# Nanobody variants against a Lunatimonas response regulator receiver domain protein

Target, a protein from Lunatimonas containing a response regulator receiver domain: MKSTFSTLIVDDDKLALHYIMRRAKETLIPGDFHVAENGKEAIDKLEDLSDDTDQVLVLLDLNMPVMTGWDFLDLLTGKPYKEKTLVVIVTSSTSQIDKDRSKKYKEVIGYIEKPLATETLREVLYLFDNNLIVTKPD

Starting nanobody, numbered sequentially rather than by an antibody scheme: QVQLVESGGGLVQPGGSLRLSCAASRSSISTRIVGWYRQAPGKERESVASHFTYLNNKYADSVKGRFTISRDNAKNTVYLQMNSLKPEDTAVYYCTTYDPATREQSWGQGTQVTVSS

Structure prediction before any mutation:
């Protein structure tokens, strides 16, 4: 049995998705990365990923048409796979109101202002990267 | 490379408290993930607590609500406040850092915590 996680990047802007995927490669942390361009696609993919992995990390943009990041978080609250889901908000919003609102969602473990730097993404992935073996000095 | 030196370990009765300190030198820890691991005799090393820059702190289920990790960037120091100590908390506790910019990892030498009557 293998402990696994997948990363789902949710953003309606294809250039933002491409940018974040490029940063992910730069981390040199192997991972199972998926993208979704809207909240509907994100929910469908998250459901599928939850069947195949132990945990799913969602990198979530707040400002999306039709289904906002907030709408996605509200929907997730009612889903059985929320227990496997951790969310890091990655957004252009610097609003303290948005930061405070995000804290009301148990699944949200971080709030990062865009652009998402490689080292910042590496910090996020550190939580899930079982290949980072810390060897104590003897 | 960051150099880490733990202190504050010792013998304490069940229900007691200890505060571990980890003094860092040679580099700032302000942009690093910092944490505490422990290893009891005959057991695998386990993560106890981690303090992140952009994420909430993380705790092992066995210590949640009893232990608190913190850092003081001005003193370049990491702390672990351990309350309501139990015999199963007996272990060598190690301070560690991870630099997400360079992937550098560093460990302290460890400090013994013994919880016994």
């Amino acid at each position: 049995m293998k402990s696994t996680f997948s990363t789902l990047i949710v953003d309606d802007d294809k250039l933002a998705l491409h940018y974040i995927m490029r940063r992910a490669k730069e981390t040199l942390i192997p991972g199972d990365f998926h993208v979704a361009e809207n909240g509907k696609e994100a929910i469908d993919k998250l459901e599928d990923l939850s069947d195949d992995t132990d945990q799913v990390l969602v990198l979530l943009d707040l400002n999306m048409p039709v289904m906002t990041g907030w709408d996605f978080l509200d929907l997730l609250t009612g889903k059985p796979y929320k227990e496997k889901t951790l969310v890091v908000i990655v957004t252009s919003s610097t609003s303290q109101i948005d930061k405070d609102r995000s804290k009301k969602y148990k699944e949200v473990i971080g709030y990062i202002e865009k652009p998402l730097a490689t080292e910042t993404l590496r910090e996020v992935l550190y939580l899930f990267d079982n290949n980072l073996i810390v060897t104590k000095p003897d | 490379q960051v150099q880490l030196v733990e202190s504050g370990g010792g013998l304490v009765q069940p229900g007691g408290s200890l505060r571990l300190s980890c003094a860092a030198s040679r580099s700032s820890i302000s942009t690093r993930i910092v944490g505490w691991y422990r290893q009891a005799p005959g057991k695998e090393r386990e993560s106890v607590a981690s303090h992140f820059t952009y994420l909430n702190n993380k705790y092992a289920d066995s210590v949640k609500g009893r232990f608190t990790i913190s850092r003081d960037n001005a003193k370049n120091t990491v702390y672990l406040q351990m309350n309501s100590l139990k015999p199963e908390d007996t272990a060598v506790y190690y301070c560690t850092t991870y630099d997400p910019a360079t992937r550098e990892q560093s460990w302290g030498q460890g400090t013994q915590v013994t919880v016994s009557s």

All structures and binding effects described here were computed, and none were measured.

## Threonine 53 to asparagine, asparagine 56 to methionine

Both mutations lay in the binder's CDR2 loop. Thr53 had hydrogen-bonded to the target's Glu123, while Asn56 had rested against the target's Ile109 and bonded to it backbone to backbone.

The variant ranked far worse than the starting design. No reliable pose emerged, so neither mutation could be singled out.

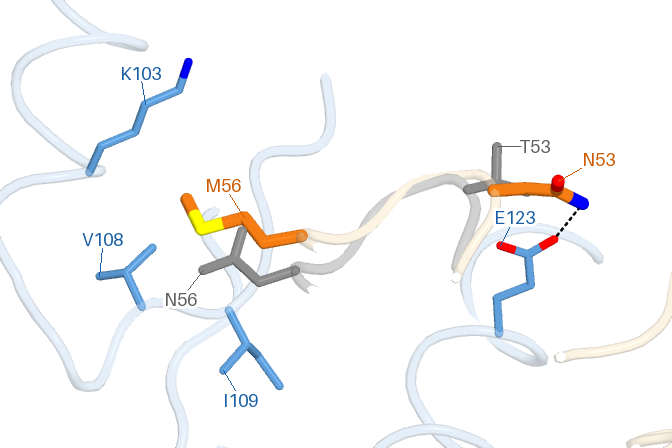
Threonine 53 to asparagine and asparagine 56 to methionine, with old side chains in gray, new ones in orange and target residues, including Ile109 and Glu123, in blue. These views use one predicted model apiece and draw its polar contacts as dashes; only those that persist from model to model count as bonds in the text.

## Threonine 53 to asparagine, tyrosine 98 to tryptophan

The same mutation at binder position 53, beside the target's Glu123, was paired with one in CDR3, where Tyr98 had lain against the target's Arg122 and Tyr126.

Computed binding went down sharply, and the complex was too uncertain to interpret. Asn53, common to both variants so far, was a suspect, though tryptophan's bulk could also have mattered.

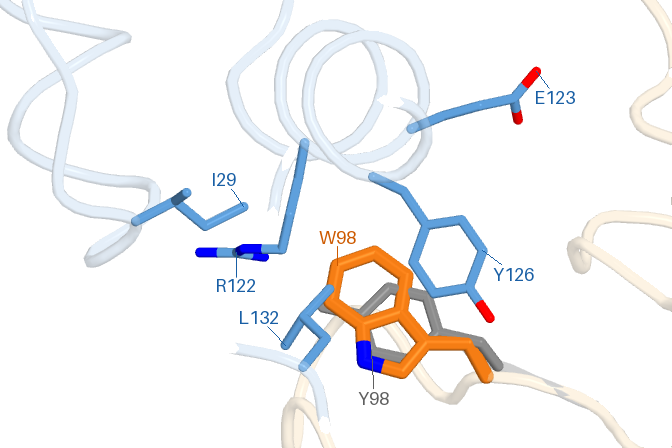
Tyrosine 98 to tryptophan, overlaid on the earlier pose near the target's Arg122 and Tyr126.

## Threonine 53 to isoleucine

This mutation removed the hydroxyl from the binder's Thr53, which had bonded to the target's Glu123 through both side chain and backbone.

Predicted binding was essentially unchanged, and the starting design remained the running best. Ile53 kept the backbone bond and packed against Glu123, while a few contacts came and went elsewhere. The hydroxyl therefore seemed dispensable. Both residues branch at the beta carbon, so shape may have mattered more.

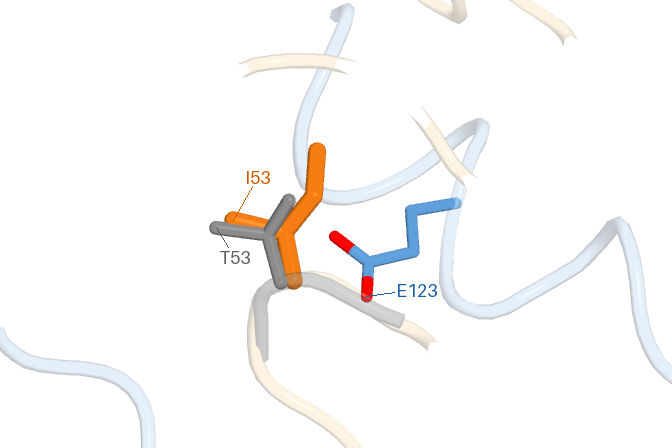
Threonine 53 to isoleucine beside the target's Glu123.

## Threonine 53 to proline, glutamine 105 to tyrosine

Here the binder's Thr53, partner of the target's Glu123, changed along with Gln105 in CDR3, which had touched the target's Val134.

The pair came out far behind in the prediction, with no dependable pose. Proline lacks an amide hydrogen and restricts the backbone, which might have disturbed the bonding to Glu123, but Tyr105 could also have contributed.

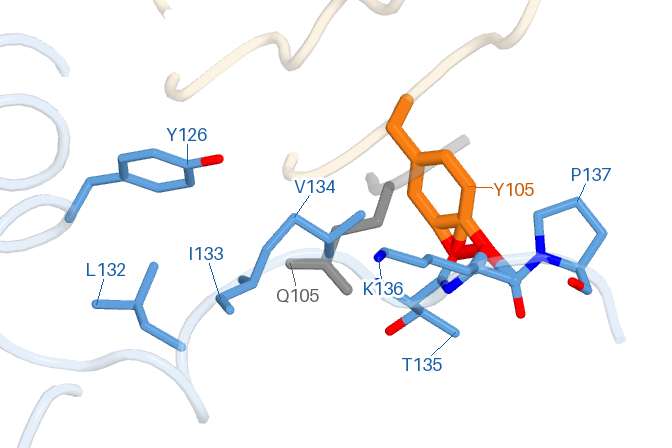
Glutamine 105 to tyrosine near the target's Leu132, Val134 and Thr135.

## Threonine 53 to aspartate

An acidic side chain replaced the binder's Thr53 and its hydrogen-bonding hydroxyl next to the target's Glu123.

This mutation alone was predicted to impair binding severely. No trustworthy pose was found, but repulsion between neighboring carboxylates was a likely cause.

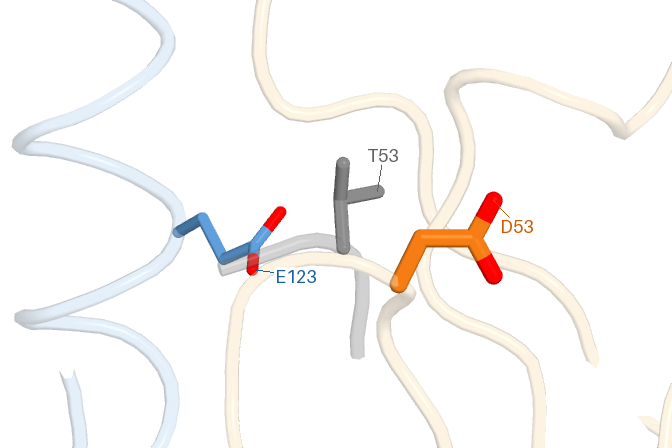
Threonine 53 to aspartate, overlaid on the earlier pose beside the target's Glu123.

## Tyrosine 98 to glutamate, proline 100 to phenylalanine

In the binder's CDR3, Tyr98 had contacted the target's Arg122 and Tyr126. Pro100 had sat against the target's Glu119 and Glu123, with its backbone bonded to Arg122.

Predicted binding was greatly reduced, and the binder could not be placed with confidence. Losing an aromatic surface, adding charge near an acidic helix or relaxing the loop could each have been responsible.

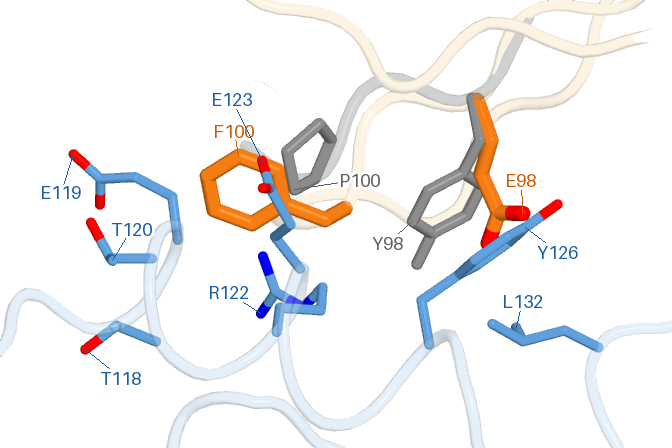
Tyrosine 98 to glutamate and proline 100 to phenylalanine, overlaid on the earlier pose near the target's Glu119, Arg122, Glu123 and Tyr126.

## Tyrosine 54 to leucine, asparagine 56 to tyrosine

The binder's Tyr54 had covered the target's Ile112, Thr120 and Glu123, with a backbone bond to Glu123. Nearby in CDR2, Asn56 had contacted only the target's Ile109.

The variant ranked far better and became the running best. Leu54 kept the contacts with Thr120 and Glu123. Tyr56 preserved the backbone pairing with Ile109, spread across the target's Lys103, Val108 and Gly110, and hydrogen-bonded to its Ser102.

The pose also shifted. In the binder's framework, Tyr37 now bonded to the target's Tyr126 and Asn130, and Ser47 met the target's Leu132, although some other contacts were lost. A large ring with a polar tip plausibly suited the patch around Ile109, but the two mutations were not tested separately.

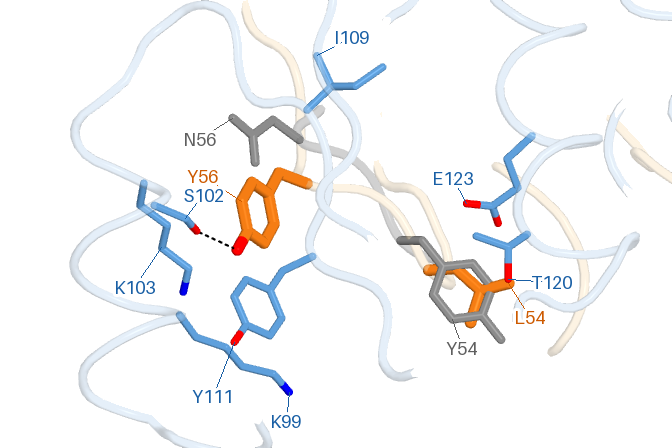
Tyrosine 54 to leucine and asparagine 56 to tyrosine among the target's Ser102, Lys103, Ile109, Thr120 and Glu123.

## Phenylalanine 52 to leucine, tyrosine 56 to phenylalanine

In the new running best, Phe52 of CDR2 had packed against the target's Glu123, Tyr126 and Leu127. The binder's Tyr56 had lain over the Ile109 patch and bonded to the target's Ser102.

Computed binding fell steeply, leaving no credible pose. The variant gave up both a ring and a hydroxyl, and either loss might have been costly.

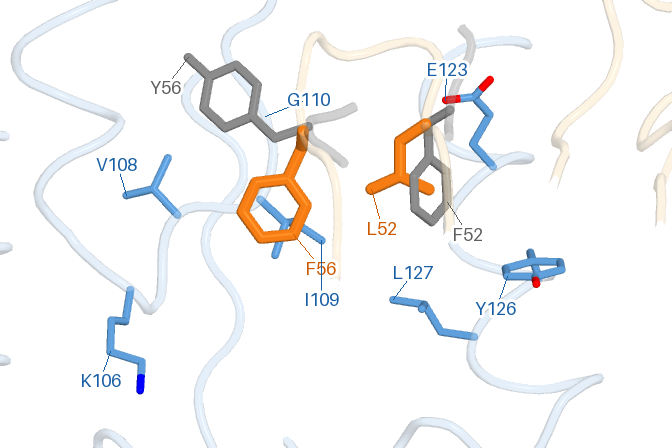
Phenylalanine 52 to leucine and tyrosine 56 to phenylalanine, overlaid on the earlier pose near the target's Ile109, Tyr126 and Leu127.

## Tyrosine 56 to glycine, glutamine 105 to leucine

The binder's Tyr56 had reached the target's Ser102, Lys103 and Val108 through Gly110. Since the pose shift, the binder's Gln105 had been hydrogen-bonded to the target's Asn130.

This combination ranked far worse than the running best and gave no reliable structure. Glycine offers no side chain for packing and leucine's cannot hydrogen-bond, so both sites may have suffered.

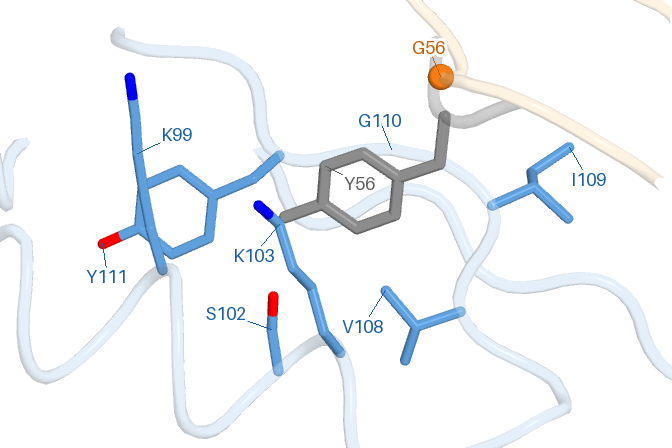
Tyrosine 56 to glycine, overlaid on the earlier pose near the target's Ser102, Lys103 and Ile109.

## Phenylalanine 52 to arginine

A positively charged side chain replaced the binder's Phe52, whose ring had rested on the target's Glu123, Tyr126 and Leu127.

The variant came out far behind in the prediction, and its pose was uncertain. Although arginine could in principle pair with Glu123, this spot apparently favored a nonpolar ring.

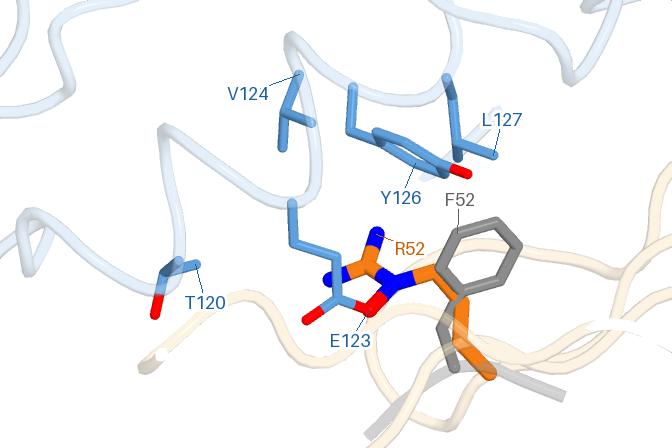
Phenylalanine 52 to arginine near the target's Glu123, Tyr126 and Leu127.

## Phenylalanine 52 to alanine, leucine 55 to isoleucine

The binder's Phe52 had contacted the target's Glu123, Tyr126 and Leu127. Leu55, also in CDR2, had nestled among the target's Ile109, Glu123 and Val124, bonding to Glu123 through its backbone.

Together the mutations were predicted to impair binding greatly. Without a dependable pose, the lost ring was a reasonable suspect, and the effect of isoleucine's different branching stayed unknown.

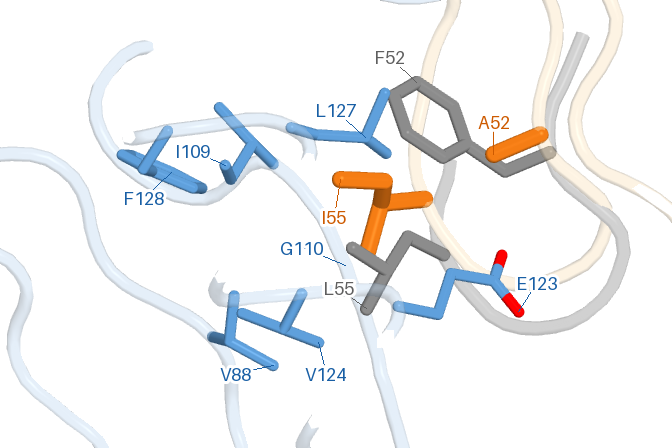
Phenylalanine 52 to alanine and leucine 55 to isoleucine near the target's Ile109, Glu123, Val124 and Leu127.

## Lysine 58 to arginine

At the end of the binder's CDR2, Lys58 had only grazed the target's Leu127 and Leu132.

Predicted binding was improved, and this variant became the running best. Arg58 packed against Leu127, while the binder's Tyr98 lost a contact with the target's Leu125. Arginine's longer reach and flat guanidinium group probably covered Leu127 better while keeping the positive charge.

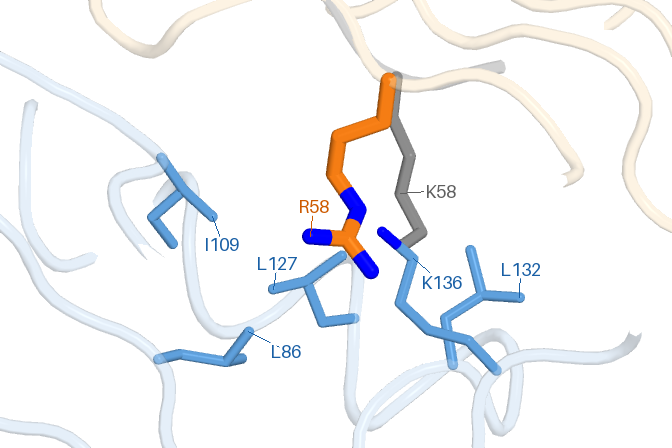
Lysine 58 to arginine near the target's Leu127 and Leu132.

## Phenylalanine 52 to lysine, glutamine 105 to asparagine

With Arg58 in place, the binder's Phe52 had touched the target's Glu123 and Tyr126, and its Gln105 had still bonded to the target's Asn130.

Computed binding went far down, and no convincing pose emerged. Lysine may have fitted position 52 as poorly as arginine seemed to, though the shorter Asn105 might also have fallen short of Asn130.

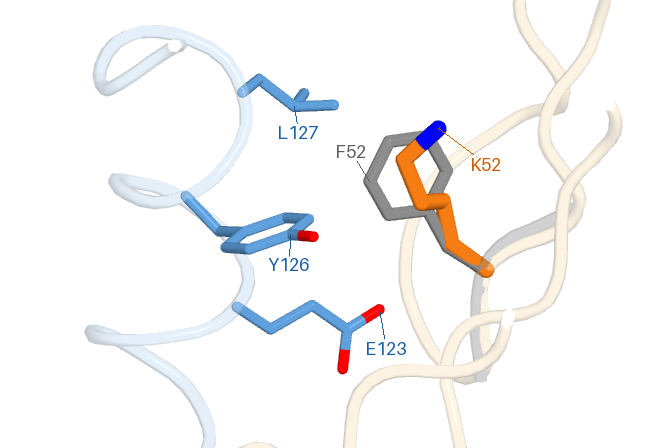
Phenylalanine 52 to lysine near the target's Glu123, Tyr126 and Leu127.

## Tyrosine 98 to phenylalanine

This mutation removed only the hydroxyl of the binder's Tyr98, which had packed against the target's Tyr126 and Asp129 and hydrogen-bonded to Asp129.

It ranked far worse. Phe98 still touched Tyr126 but no longer engaged Asp129. The binder's Phe52 regained the target's Leu127, yet the framework contacts made by Tyr37 and Ser47 disappeared. The hydroxyl thus seemed to help hold that whole side of the interface in place.

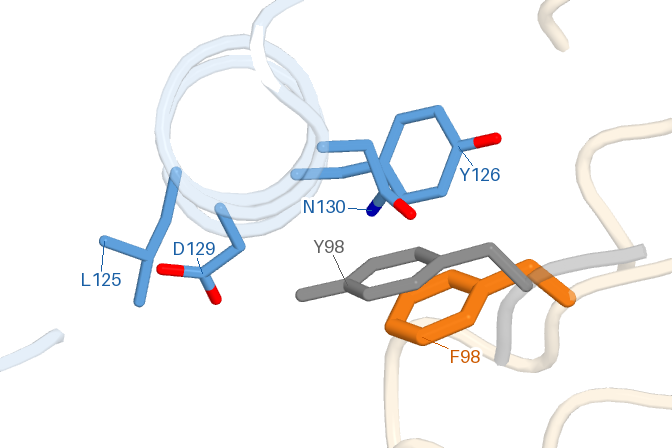
Tyrosine 98 to phenylalanine near the target's Tyr126, Asp129 and Asn130.

## Isoleucine 33 to valine, leucine 54 to tyrosine

Ile33 in the binder's CDR1 had packed against the target's Glu123 and Tyr126. Leu54, here returned to its starting identity, had touched the target's Glu119, Thr120 and Glu123.

The variant came out ahead in the prediction and became the running best. Both new residues kept their predecessors' partners. Elsewhere, the binder's Tyr98 regained the target's Leu125, and its Thr53 lost the side-chain bond to Glu123. These contacts did not explain the gain, but Leu54 was evidently not needed, which pointed toward Tyr56 as the source of the earlier large advance.

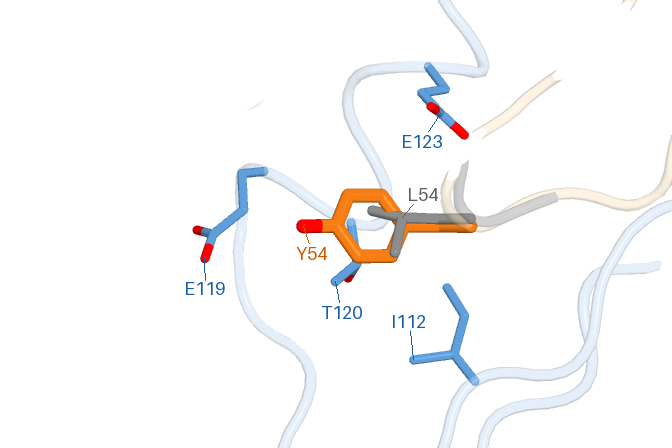
Leucine 54 to tyrosine near the target's Glu119, Thr120 and Glu123.

## Phenylalanine 52 to tyrosine, tyrosine 54 to phenylalanine

These mutations moved a hydroxyl between two CDR2 rings. The binder's Phe52 had lain against the target's Glu123 and Tyr126, and its Tyr54 against the target's Glu119, Thr120 and Glu123.

Predicted binding was heavily reduced. Phe54 kept the same partners, but Tyr52 left Tyr126, touched the target's Leu127 and bonded to its Asn131. Despite some gains elsewhere, the binder's Tyr37 and Ser50 lost their bonds to Tyr126, and Ser47 lost the target's Leu132. The added hydroxyl may have disrupted the arrangement around Tyr126, though neither mutation was isolated.

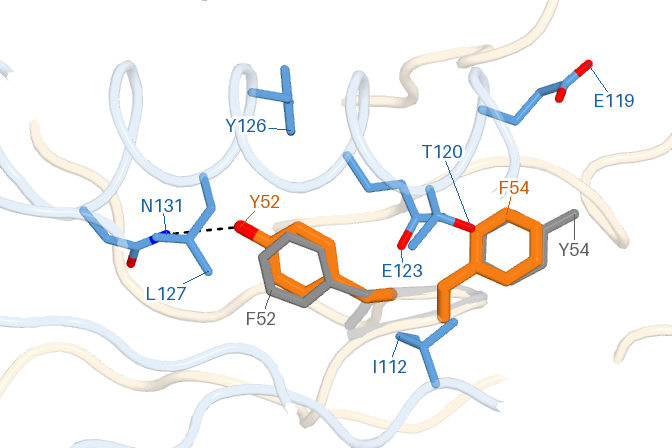
Phenylalanine 52 to tyrosine and tyrosine 54 to phenylalanine near the target's Glu123, Tyr126, Leu127 and Asn131.

## The overall best design

The best design carried isoleucine 33 to valine, asparagine 56 to tyrosine and lysine 58 to arginine. It ranked far better than the start, with a confidently predicted interface.

Final sequence: QVQLVESGGGLVQPGGSLRLSCAASRSSISTRVVGWYRQAPGKERESVASHFTYLYNRYADSVKGRFTISRDNAKNTVYLQMNSLKPEDTAVYYCTTYDPATREQSWGQGTQVTVSS

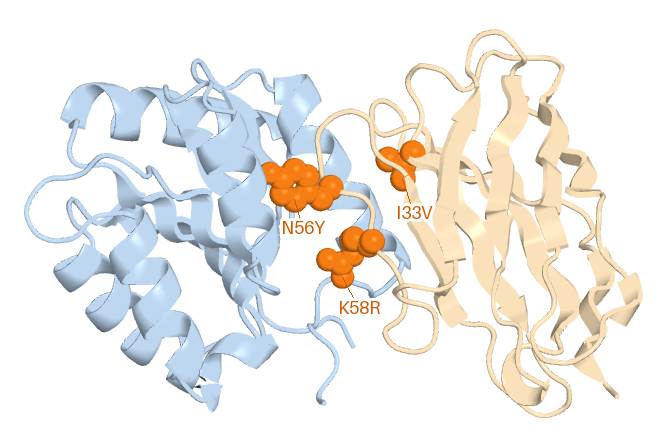
The whole final complex, with the target in pale blue, the binder in pale orange and side chains that differ from the start as orange spheres.

## What this target wants from a binder

The predictions favored a binder that gripped the target's helix from Glu119 to Asn130, especially Glu123 and Tyr126. Binder positions 53 to 55 bonded to Glu123 through their backbones. Position 53 accepted beta-branched threonine or isoleucine, position 54 accepted tyrosine or leucine, and Leu55 bridged the target's Ile109 and Val124. Phenylalanine was preferred at binder position 52, with valine or isoleucine nearby at 33.

Around that core, the predictions favored tyrosine at binder position 56 to cover the target's Ile109 patch and reach Ser102, arginine at 58 over the target's Leu127, and tyrosine at 98 to bond to the target's Asp129. The binder's Tyr37, Ser50 and Gln105 added hydrogen bonds to the target's Tyr126 or Asn130.

The clearest things to avoid were an acid at binder position 53, arginine at 52 and loss of the hydroxyl at 98. Other replacements at 52, asparagine or proline at 53, and changes at 55, 100 and 105 were disfavored only in combinations, so their individual effects remained uncertain.